Side-chain changes in an antibody Fv against a KTSC domain-containing protein

The target was a KTSC domain-containing protein from a Lentisphaerota bacterium: MHPVESSLIAKAGYDAETQTLAIQLVNSSDVYNYQGVPQDIYDGFLAAESKGSYYVSTIKAKYPALKSE

The starting Fv (chains H: and L:, each numbered sequentially; target residues take no prefix): VH: QVQLVQSGAEVKKPGASVKVSCKASGYTFTNAQISWVRQAPGQGIEWMGWIFLDDGITNYAQKVQGRVTMTTDRSTSTAYMDLRSLRSDDTAVYYCARYSYYYDDDSETLIVKQVWGQGTTVTVSS VL: DVVMTQSPLSLPVTLGQPASISCRSSQSLLEPGLGNDLNWFQQRPGQSPRRLIYKGSNRDSGVPDRFSGSGSGTDFTLKISRVEAEDVGFYYCMQDYQTPYTFGGGTKVEIK

The two are predicted to dock like this:
């Protein structure tokens, strides 16, 4: 997991082998592990002008998540 | 402004299929969800599922899983809901609704835009 | 599934008076950092549903300011500060916290 520049998202990490995108929100210890996320979705997230807006519209709304700490 | 226009009323017999269309105007098919709901006469509203317009990812309610297929056609900006093996209790008004999600970094606010179609009456009778 | 319970089922109101509709969810709808995933819909006779409130308290575009939403977690309220004749119809709460998205049973608002 690495820090990202966002008012909503503190850290993100991606495992291409498992297609798992981990998201940690600002002011939360929870980590959301989104399942089945294709590489091109993660690449789009990294390139997005607003990572928060990309997250809510393209990741959170589509892919199931498993929560961990 | 986005408008959603649905196909006309249908009368079907039990065991048949129905395909309802939902055509968007004023916007392209990007980063938007089309949800389908239905409302039986004199009853509340039941969610059937959604499809994302850009890549066709779907999520269906368990009650209709196996009988419903939702698709899109980008060239005509149209979403479709195909319900098979119709029963009399599928008689309802079917609505499509478009959702668009946006997070405003300055106000730190989630904004959810929504537009509804006019509804399509499907009557299933023997 | 998240169960949404509305009360009352029928709400006769006097023009110009306030009205209040309650909605309770079987689990919390609060997403830390993103708010409550609770929506309020109006359905006038013969019309499609229209969203009034999203994320618990945000008025949708074009919705009169006499409509307000409040509450958090599992308990939510829709208020109409002064009921007008055009407010007759059904009102539904709906959660979009998790699939399947679910609606309350509805509240019929009538002028008495």
């Amino acid at each position: 997991m690495h820090p990202v520049e966002s008012s909503l998202i503190a850290k993100a990490g991606y495992d291409a082998e498992t297609q798992t995108l981990a998201i940690q929100l600002v002011n939360s210890s929870d980590v959301y592990n989104y399942q089945g996320v294709p590489q091109d979705i993660y690449d789009g997230f990294l390139a997005a002008e607003s990572k928060g807006s990309y997250y809510v519209s393209t990741i959170k709304a589509k892919y199931p998540a498993l929560k961990s700490e | 402004q986005v408008q959603l226009v649905q196909s006309g009323a249908e009368v079907k017999k039990p065991g048949a299929s129905v395909k309802v269309s939902c055509k968007a105007s004023g916007y392209t098919f990007t980063n938007a969800q089309i949800s389908w709901v239905r409302q039986a006469p004199g009853q509340g509203i039941e969610w059937m599922g959604w499809i994302f317009l850009d890549d066709g990812i779907t999520n269906y309610a368990q009650k209709v899983q196996g009988r419903v297929t939702m698709t899109t056609d980008r060239s005509t900006s149209t979403a479709y809901m195909d319900l098979r093996s119709l029963r009399s209790d599928d008689t309802a008004v079917y609505y499509c609704a478009r959702y668009s999600y946006y997070y405003d970094d300055d106000s730190e606010t989630l904004i959810v835009k929504q537009v509804w179609g006019q509804g399509t009456t499907v009557t299933v009778s023997s | 599934d998240v169960v949404m319970t509305q009360s009352p089922l029928s709400l006769p109101v006097t023009l110009g008076q306030p009205a209040s509709i309650s909605c309770r969810s079987s689990q919390s709808l609060l997403e830390p950092g993103l708010g409550n995933d609770l929506n309020w819909f109006q359905q006038r006779p013969g019309q499609s549903p229209r969203r009034l409130i999203y994320k618990g308290s945000n008025r949708d575009s074009g919705v009169p300011d006499r409509f307000s939403g409040s509450g958090s977690g599992t308990d939510f309220t829709l208020k109409i500060s002064r009921v007008e004749a055009e407010d007759v119809g059904f009102y539904y709460c709906m959660q979009d916290y998790q699939t399947p998205y679910t609606f309350g049973g509805g509240t019929k608002v009538e002028i008495k």

Every structure and outcome here came from a model's prediction, not from an experiment.

The first mutant combined H:Tyr101Leu in CDR-H3 with L:Glu31Asp in CDR-L1. Following these changes, predicted binding was about the same as for the template, meaning the best design so far, here the starting Fv. The tyrosine had rested on Val56, Ser57 and Ala61 in a helical stretch, whereas leucine only grazed Ser57. The shorter acid kept the salt bridge to Lys60, and L:Leu34 picked up Val56, perhaps offsetting the lost packing.

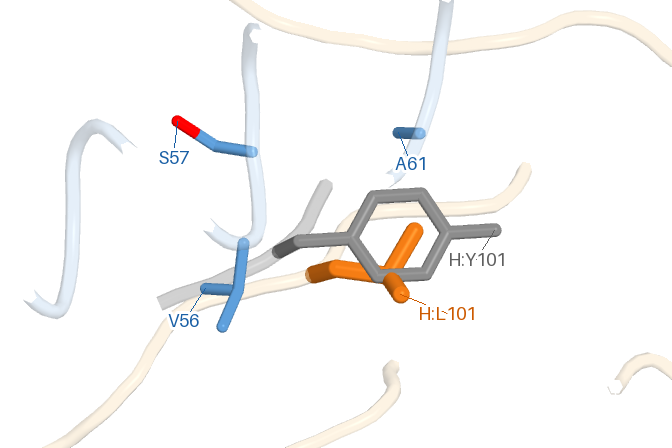
H:Tyr101Leu beside Val56, Ser57 and Ala61, with the old side chain gray, the new one orange and target residues blue. Throughout, dashed lines are the polar contacts of just the one model drawn; the text counts only contacts that most of the models share.

For the mutant carrying H:Tyr103Val and H:Asp105Glu in CDR-H3, modelled association was disfavored relative to the template. The tyrosine had covered Leu8, Gly52, Ser53 and Val56, with a backbone hydrogen bond to Ser53, while the aspartate had hydrogen-bonded to Ser7 and Ser50. The mutant could not be placed reliably, so its contacts offered no explanation.

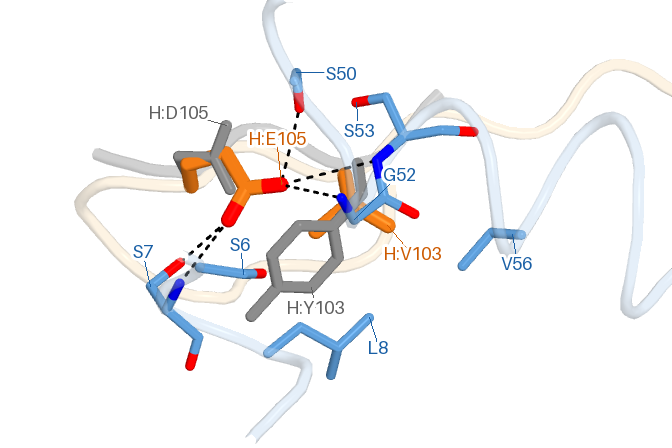
H:Tyr103Val and H:Asp105Glu with Ser7, Leu8, Ser50, Gly52, Ser53 and Val56.

Our model suggested that H:Tyr101Val with H:Tyr103Trp enhanced recognition of the target, and this became the template. Valine kept Val56 and Ser57 but gave up Ala61. Tryptophan kept the old ring's contacts apart from Val56 and added a hydrogen bond to Ser7. An indole offers both a broad face and a hydrogen-bond donor, which may have suited this partly polar patch, though neither change was tested alone.

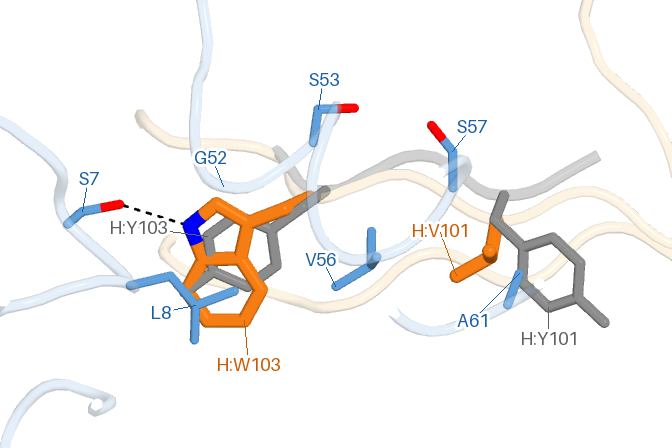
H:Tyr103Trp and H:Tyr101Val with Ser7, Leu8, Gly52, Ser53, Val56, Ser57 and Ala61.

L:Glu31Met was tried next; binding rose, per the model, and the change was kept. The salt bridge to Lys60 gave way to packing against Tyr32 and Lys60, and L:Asp37 now paired with that lysine. H:Trp50 also gained contact with Lys62, and L:Leu34 with Val56. Probably the flexible, nonpolar methionine added packing while another acid took over the charge.

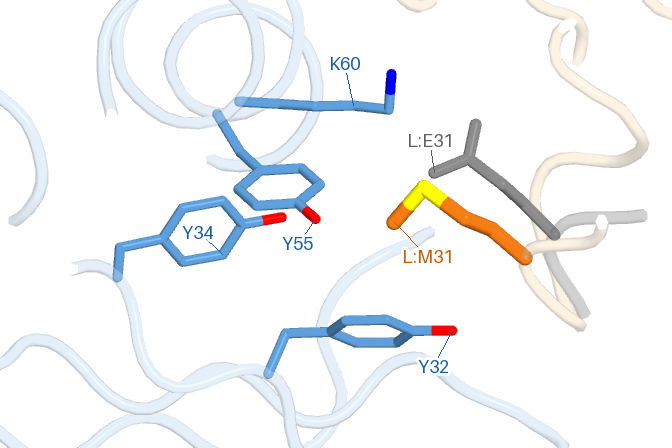
L:Glu31Met among Tyr32, Tyr34, Tyr55 and Lys60.

Following L:Leu34Pro and L:Asp37Asn in CDR-L1 plus L:Tyr97Arg in CDR-L3, predicted binding was sharply reduced, and the Fv sat differently. Leucine had lain against Leu8, Leu25, Val56 and Lys60; proline met His2 instead. Asparagine traded the Lys60 salt bridge for a hydrogen bond to Gln39. Arginine, replacing a tyrosine that had brushed Tyr32, touched Gln39 and paired with Asp40 and Asp43. These new contacts apparently could not replace the original ones.

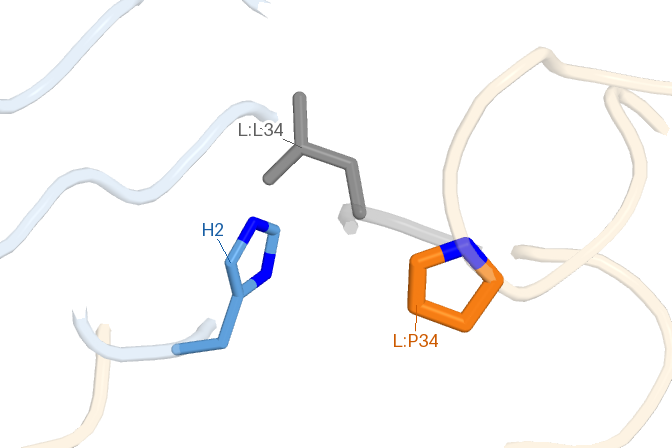
L:Leu34Pro near His2, with the old binder laid onto the new pose.

For the mutant with H:Asp105Leu and L:Leu30Tyr, computed association was strongly disfavored relative to the template. Leucine cannot hydrogen-bond through its side chain, and it merely skimmed the loop residues Ser7 and Ser50. Position L:30 hardly reached Tyr32 with either residue, and L:Leu34 lost Val56. The missing bonds to the serines seemed the likelier cause.

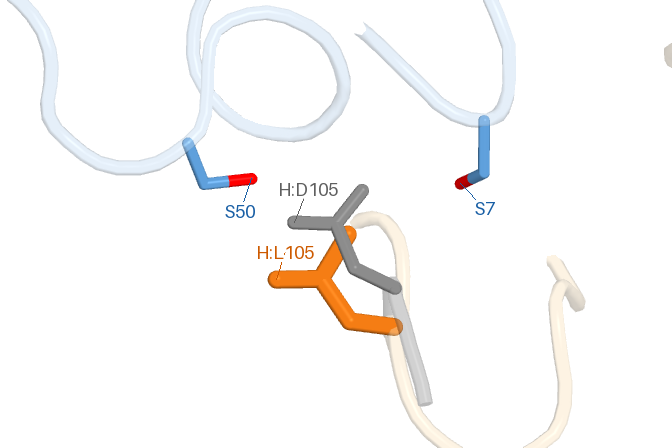
H:Asp105Leu beside Ser7 and Ser50.

The model suggested that L:Gly33Pro in CDR-L1 improved recognition, so it entered the template. Glycine had scarcely reached Leu8 and Val26, but the proline ring settled against Leu8, Leu25 and Val26. It plausibly helped by covering this hydrophobic patch, and may also have stiffened the loop.

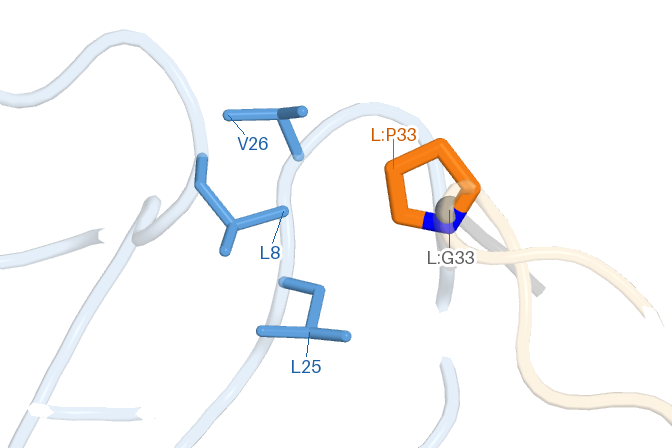
L:Gly33Pro with Leu8, Leu25 and Val26.

H:Tyr99Lys and H:Val112Ser were tried together, at opposite ends of CDR-H3; modelled binding rose, and both were carried forward. Neither position had a lasting contact with the target before or after, so the contacts did not explain the gain.

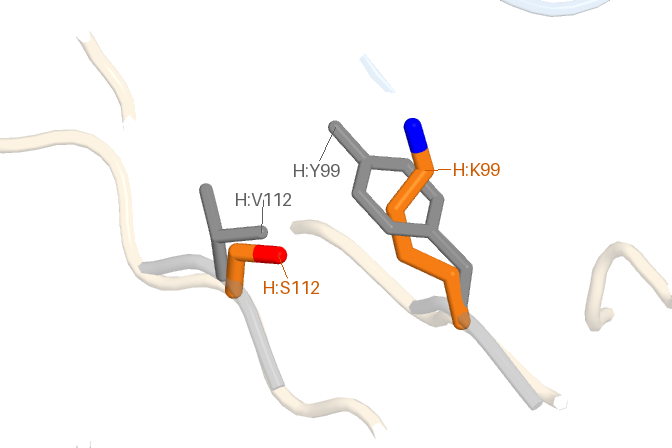
H:Tyr99Lys and H:Val112Ser, with no target residue near enough to draw.

Following H:Ile57Lys in CDR-H2, predicted binding was essentially unaltered, and the template stood. Isoleucine by now only brushed Lys62 and Tyr63, while the longer lysine lay against both. Any benefit may have been cancelled by bringing two positive side chains together.

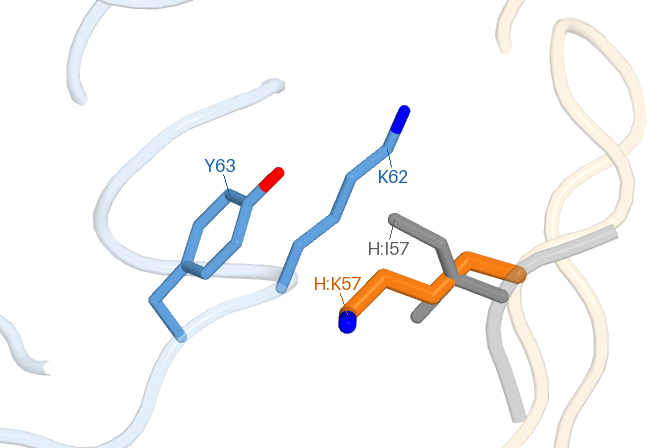
H:Ile57Lys beside Lys62 and Tyr63.

For the mutant carrying H:Glu108Lys in CDR-H3, expected association was on par with the template, so glutamate stayed. Both residues leaned on Ser7 and neither formed a salt bridge with the target, which suggested that charge mattered little there.

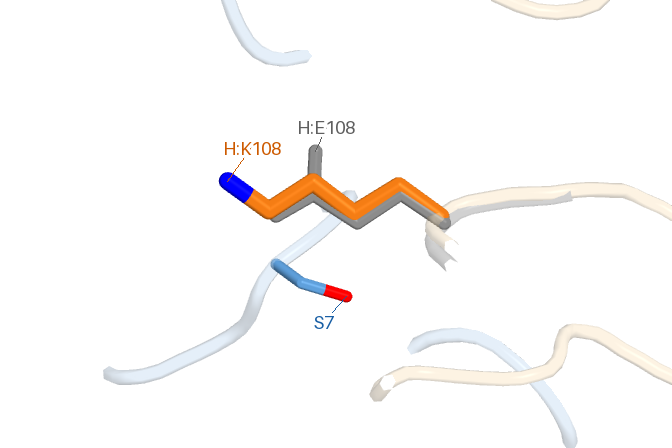
H:Glu108Lys beside Ser7.

Our model suggested that H:Asp54Leu in CDR-H2, together with H:Trp103Tyr and L:Asp37Gly, greatly hindered recognition. Removing the acids erased their salt bridges to Lys62 and Lys60, respectively. Tyrosine still hydrogen-bonded to Ser7 but exchanged Ser53 for Val56, while H:Val101 lost Ser57 and L:Leu34 lost Val56. Taking partners from both lysines was a plausible cause, although the three changes could not be separated.

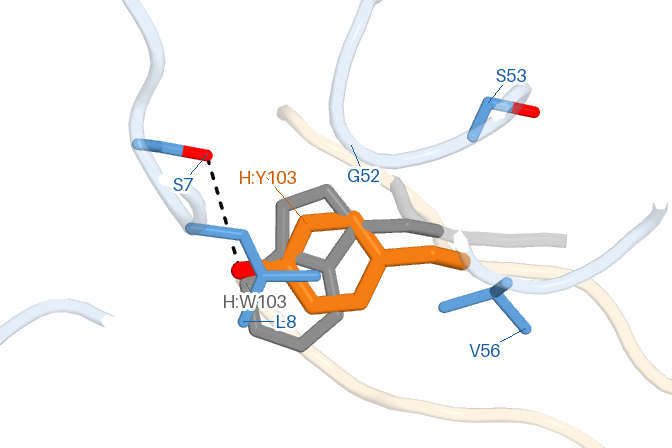
H:Trp103Tyr with Ser7, Leu8, Gly52, Ser53 and Val56.

Next came H:Asn31Asp, H:Asp55Asn and H:Leu110His, one in each heavy-chain CDR; binding dropped, per the model. Position H:31 lost its faint contact with Ser57, and neutral asparagine at H:55 could not keep the salt bridge to Lys62. Histidine sat on Val56 as leucine had. The lost charge pair may have been responsible, as may a more polar ring against valine.

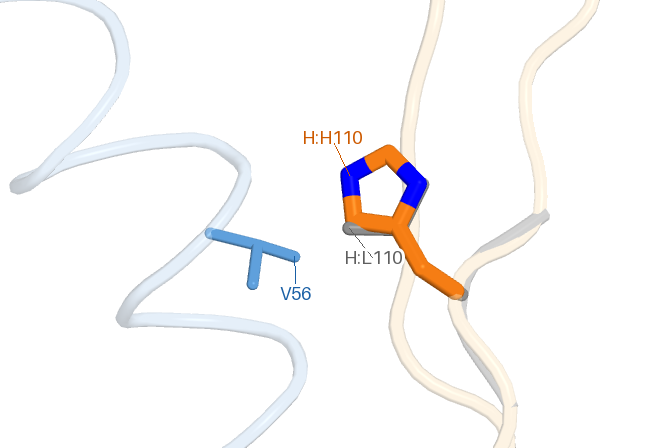
H:Leu110His beside Val56.

Following H:Ile111Glu in CDR-H3, computed binding was about the same, and the change was not kept. Neither side chain engaged the target consistently, which probably explained why a charge was tolerated in place of a hydrophobic group.

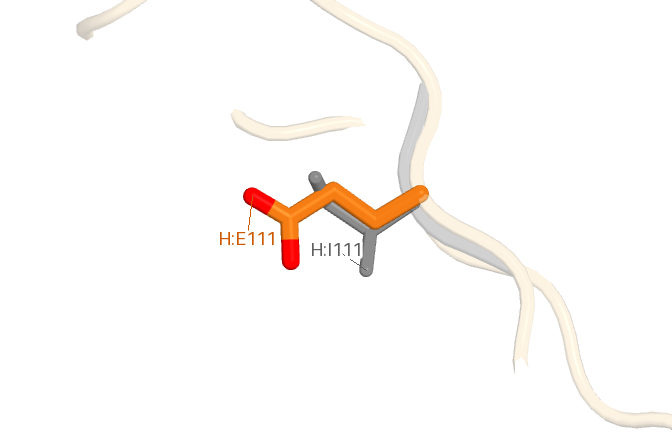
H:Ile111Glu, with no target residue close enough to show.

For the mutant combining H:Ile57Lys, H:Tyr102Asp and H:Leu110Tyr, predicted association was favored over the template, which it replaced. Lysine again lay along Lys62 and Tyr63, and H:Tyr110 took over the packing on Val56. H:Tyr102 had only skimmed Ser53 and Val56, whereas aspartate hydrogen-bonded to Ser53. H:Trp103 let go of Ser53 and gained Val56, and H:Asn31 bonded to the Ser57 backbone. Since the lysine alone had been neutral, the gain probably involved one or both CDR-H3 changes.

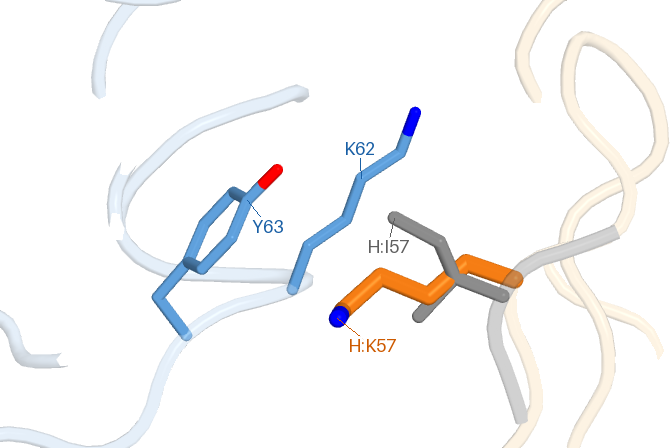
H:Ile57Lys in this combination, with Lys62 and Tyr63.

The model suggested that L:Pro32Ala with L:Leu34Gln severely hindered recognition. Proline had made only glancing contact with Leu25 and Ser28, while leucine had nestled among Leu8, Leu25, Val56 and Lys60. No dependable pose emerged, so it remained an inference that a polar amide suited that largely greasy site poorly; losing proline could also have loosened the loop.

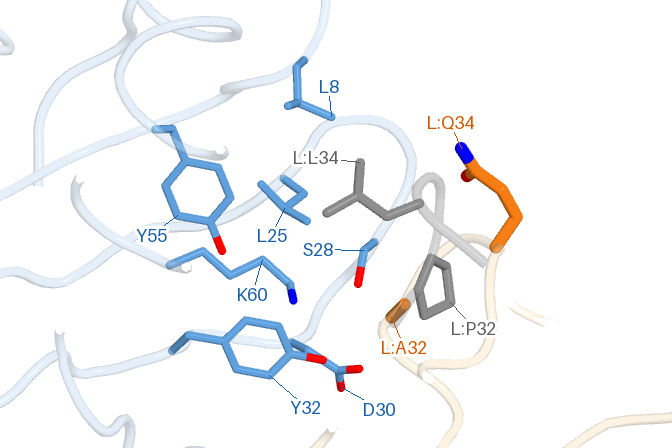
L:Leu34Gln and L:Pro32Ala laid onto the earlier design's pose, near Leu8, Leu25, Ser28 and Lys60.

H:Asp54Lys and H:Tyr110Ile were tried together; modelled binding dropped steeply. The salt bridge from H:54 to Lys62 vanished, and the new lysine found no stable partner on the target. Isoleucine still met Val56, but H:Asn31 and H:Val101 lost Ser57, and L:Leu34 lost Val56. Reversing the charge facing Lys62 was the likelier culprit, though it was not isolated.

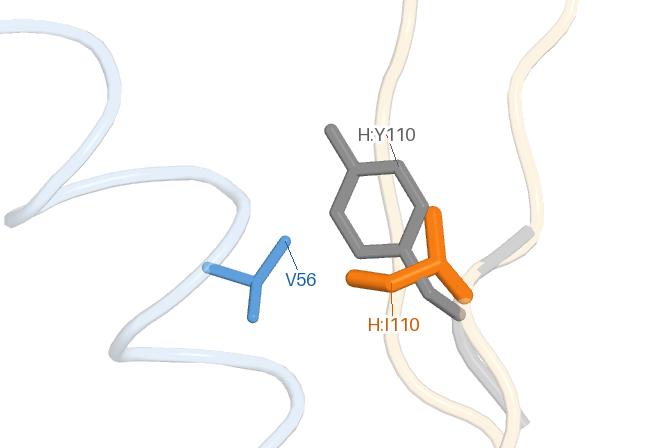
H:Tyr110Ile beside Val56.

The best design overall carried H:Ile57Lys, H:Tyr99Lys, H:Tyr101Val, H:Tyr102Asp, H:Tyr103Trp, H:Leu110Tyr, H:Val112Ser, L:Glu31Met and L:Gly33Pro. It had a confidently modelled interface and was predicted to bind far better than the starting Fv.

Its sequence was: VH: QVQLVQSGAEVKKPGASVKVSCKASGYTFTNAQISWVRQAPGQGIEWMGWIFLDDGKTNYAQKVQGRVTMTTDRSTSTAYMDLRSLRSDDTAVYYCARKSVDWDDDSETYISKQVWGQGTTVTVSS VL: DVVMTQSPLSLPVTLGQPASISCRSSQSLLMPPLGNDLNWFQQRPGQSPRRLIYKGSNRDSGVPDRFSGSGSGTDFTLKISRVEAEDVGFYYCMQDYQTPYTFGGGTKVEIK

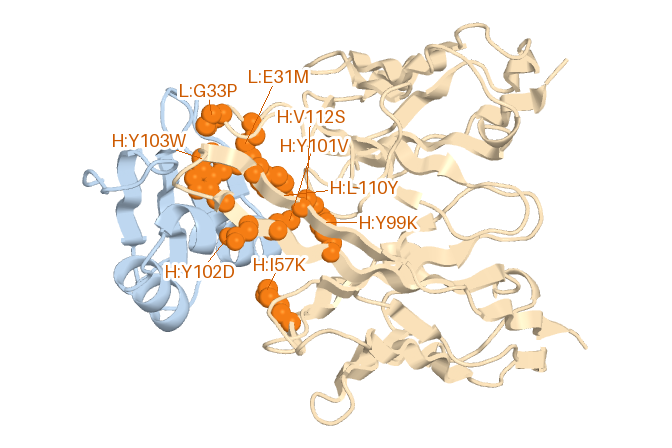
The whole final complex, with the target pale blue, the binder pale orange and side chains that differ from the start as orange spheres.

Overall, the predictions favored acids facing the target's two lysines: H:Asp54 and H:Asp55 at Lys62, alongside packing from H:Trp50 and H:Phe52, and L:Asp37 at Lys60. They favored nonpolar L:Met31, L:Pro33 and L:Leu34 across the surface formed by Leu8, Leu25, Val26 and Tyr32; the methionine and proline were the only improvements shown by single changes. In CDR-H3 they favored a large aromatic at H:103, short acids at H:102 and H:105 to hydrogen-bond with serines, and valine at H:101 and tyrosine at H:110 against Val56.

Positions H:57, H:108 and H:111 tolerated a different charge. The mutants predicted to bind worse had removed a lysine-facing acid, put proline or glutamine at L:34, or replaced H:Asp105, once while also shrinking H:103. Those were the changes the predictions argued against, with the caution that each had come in company with others.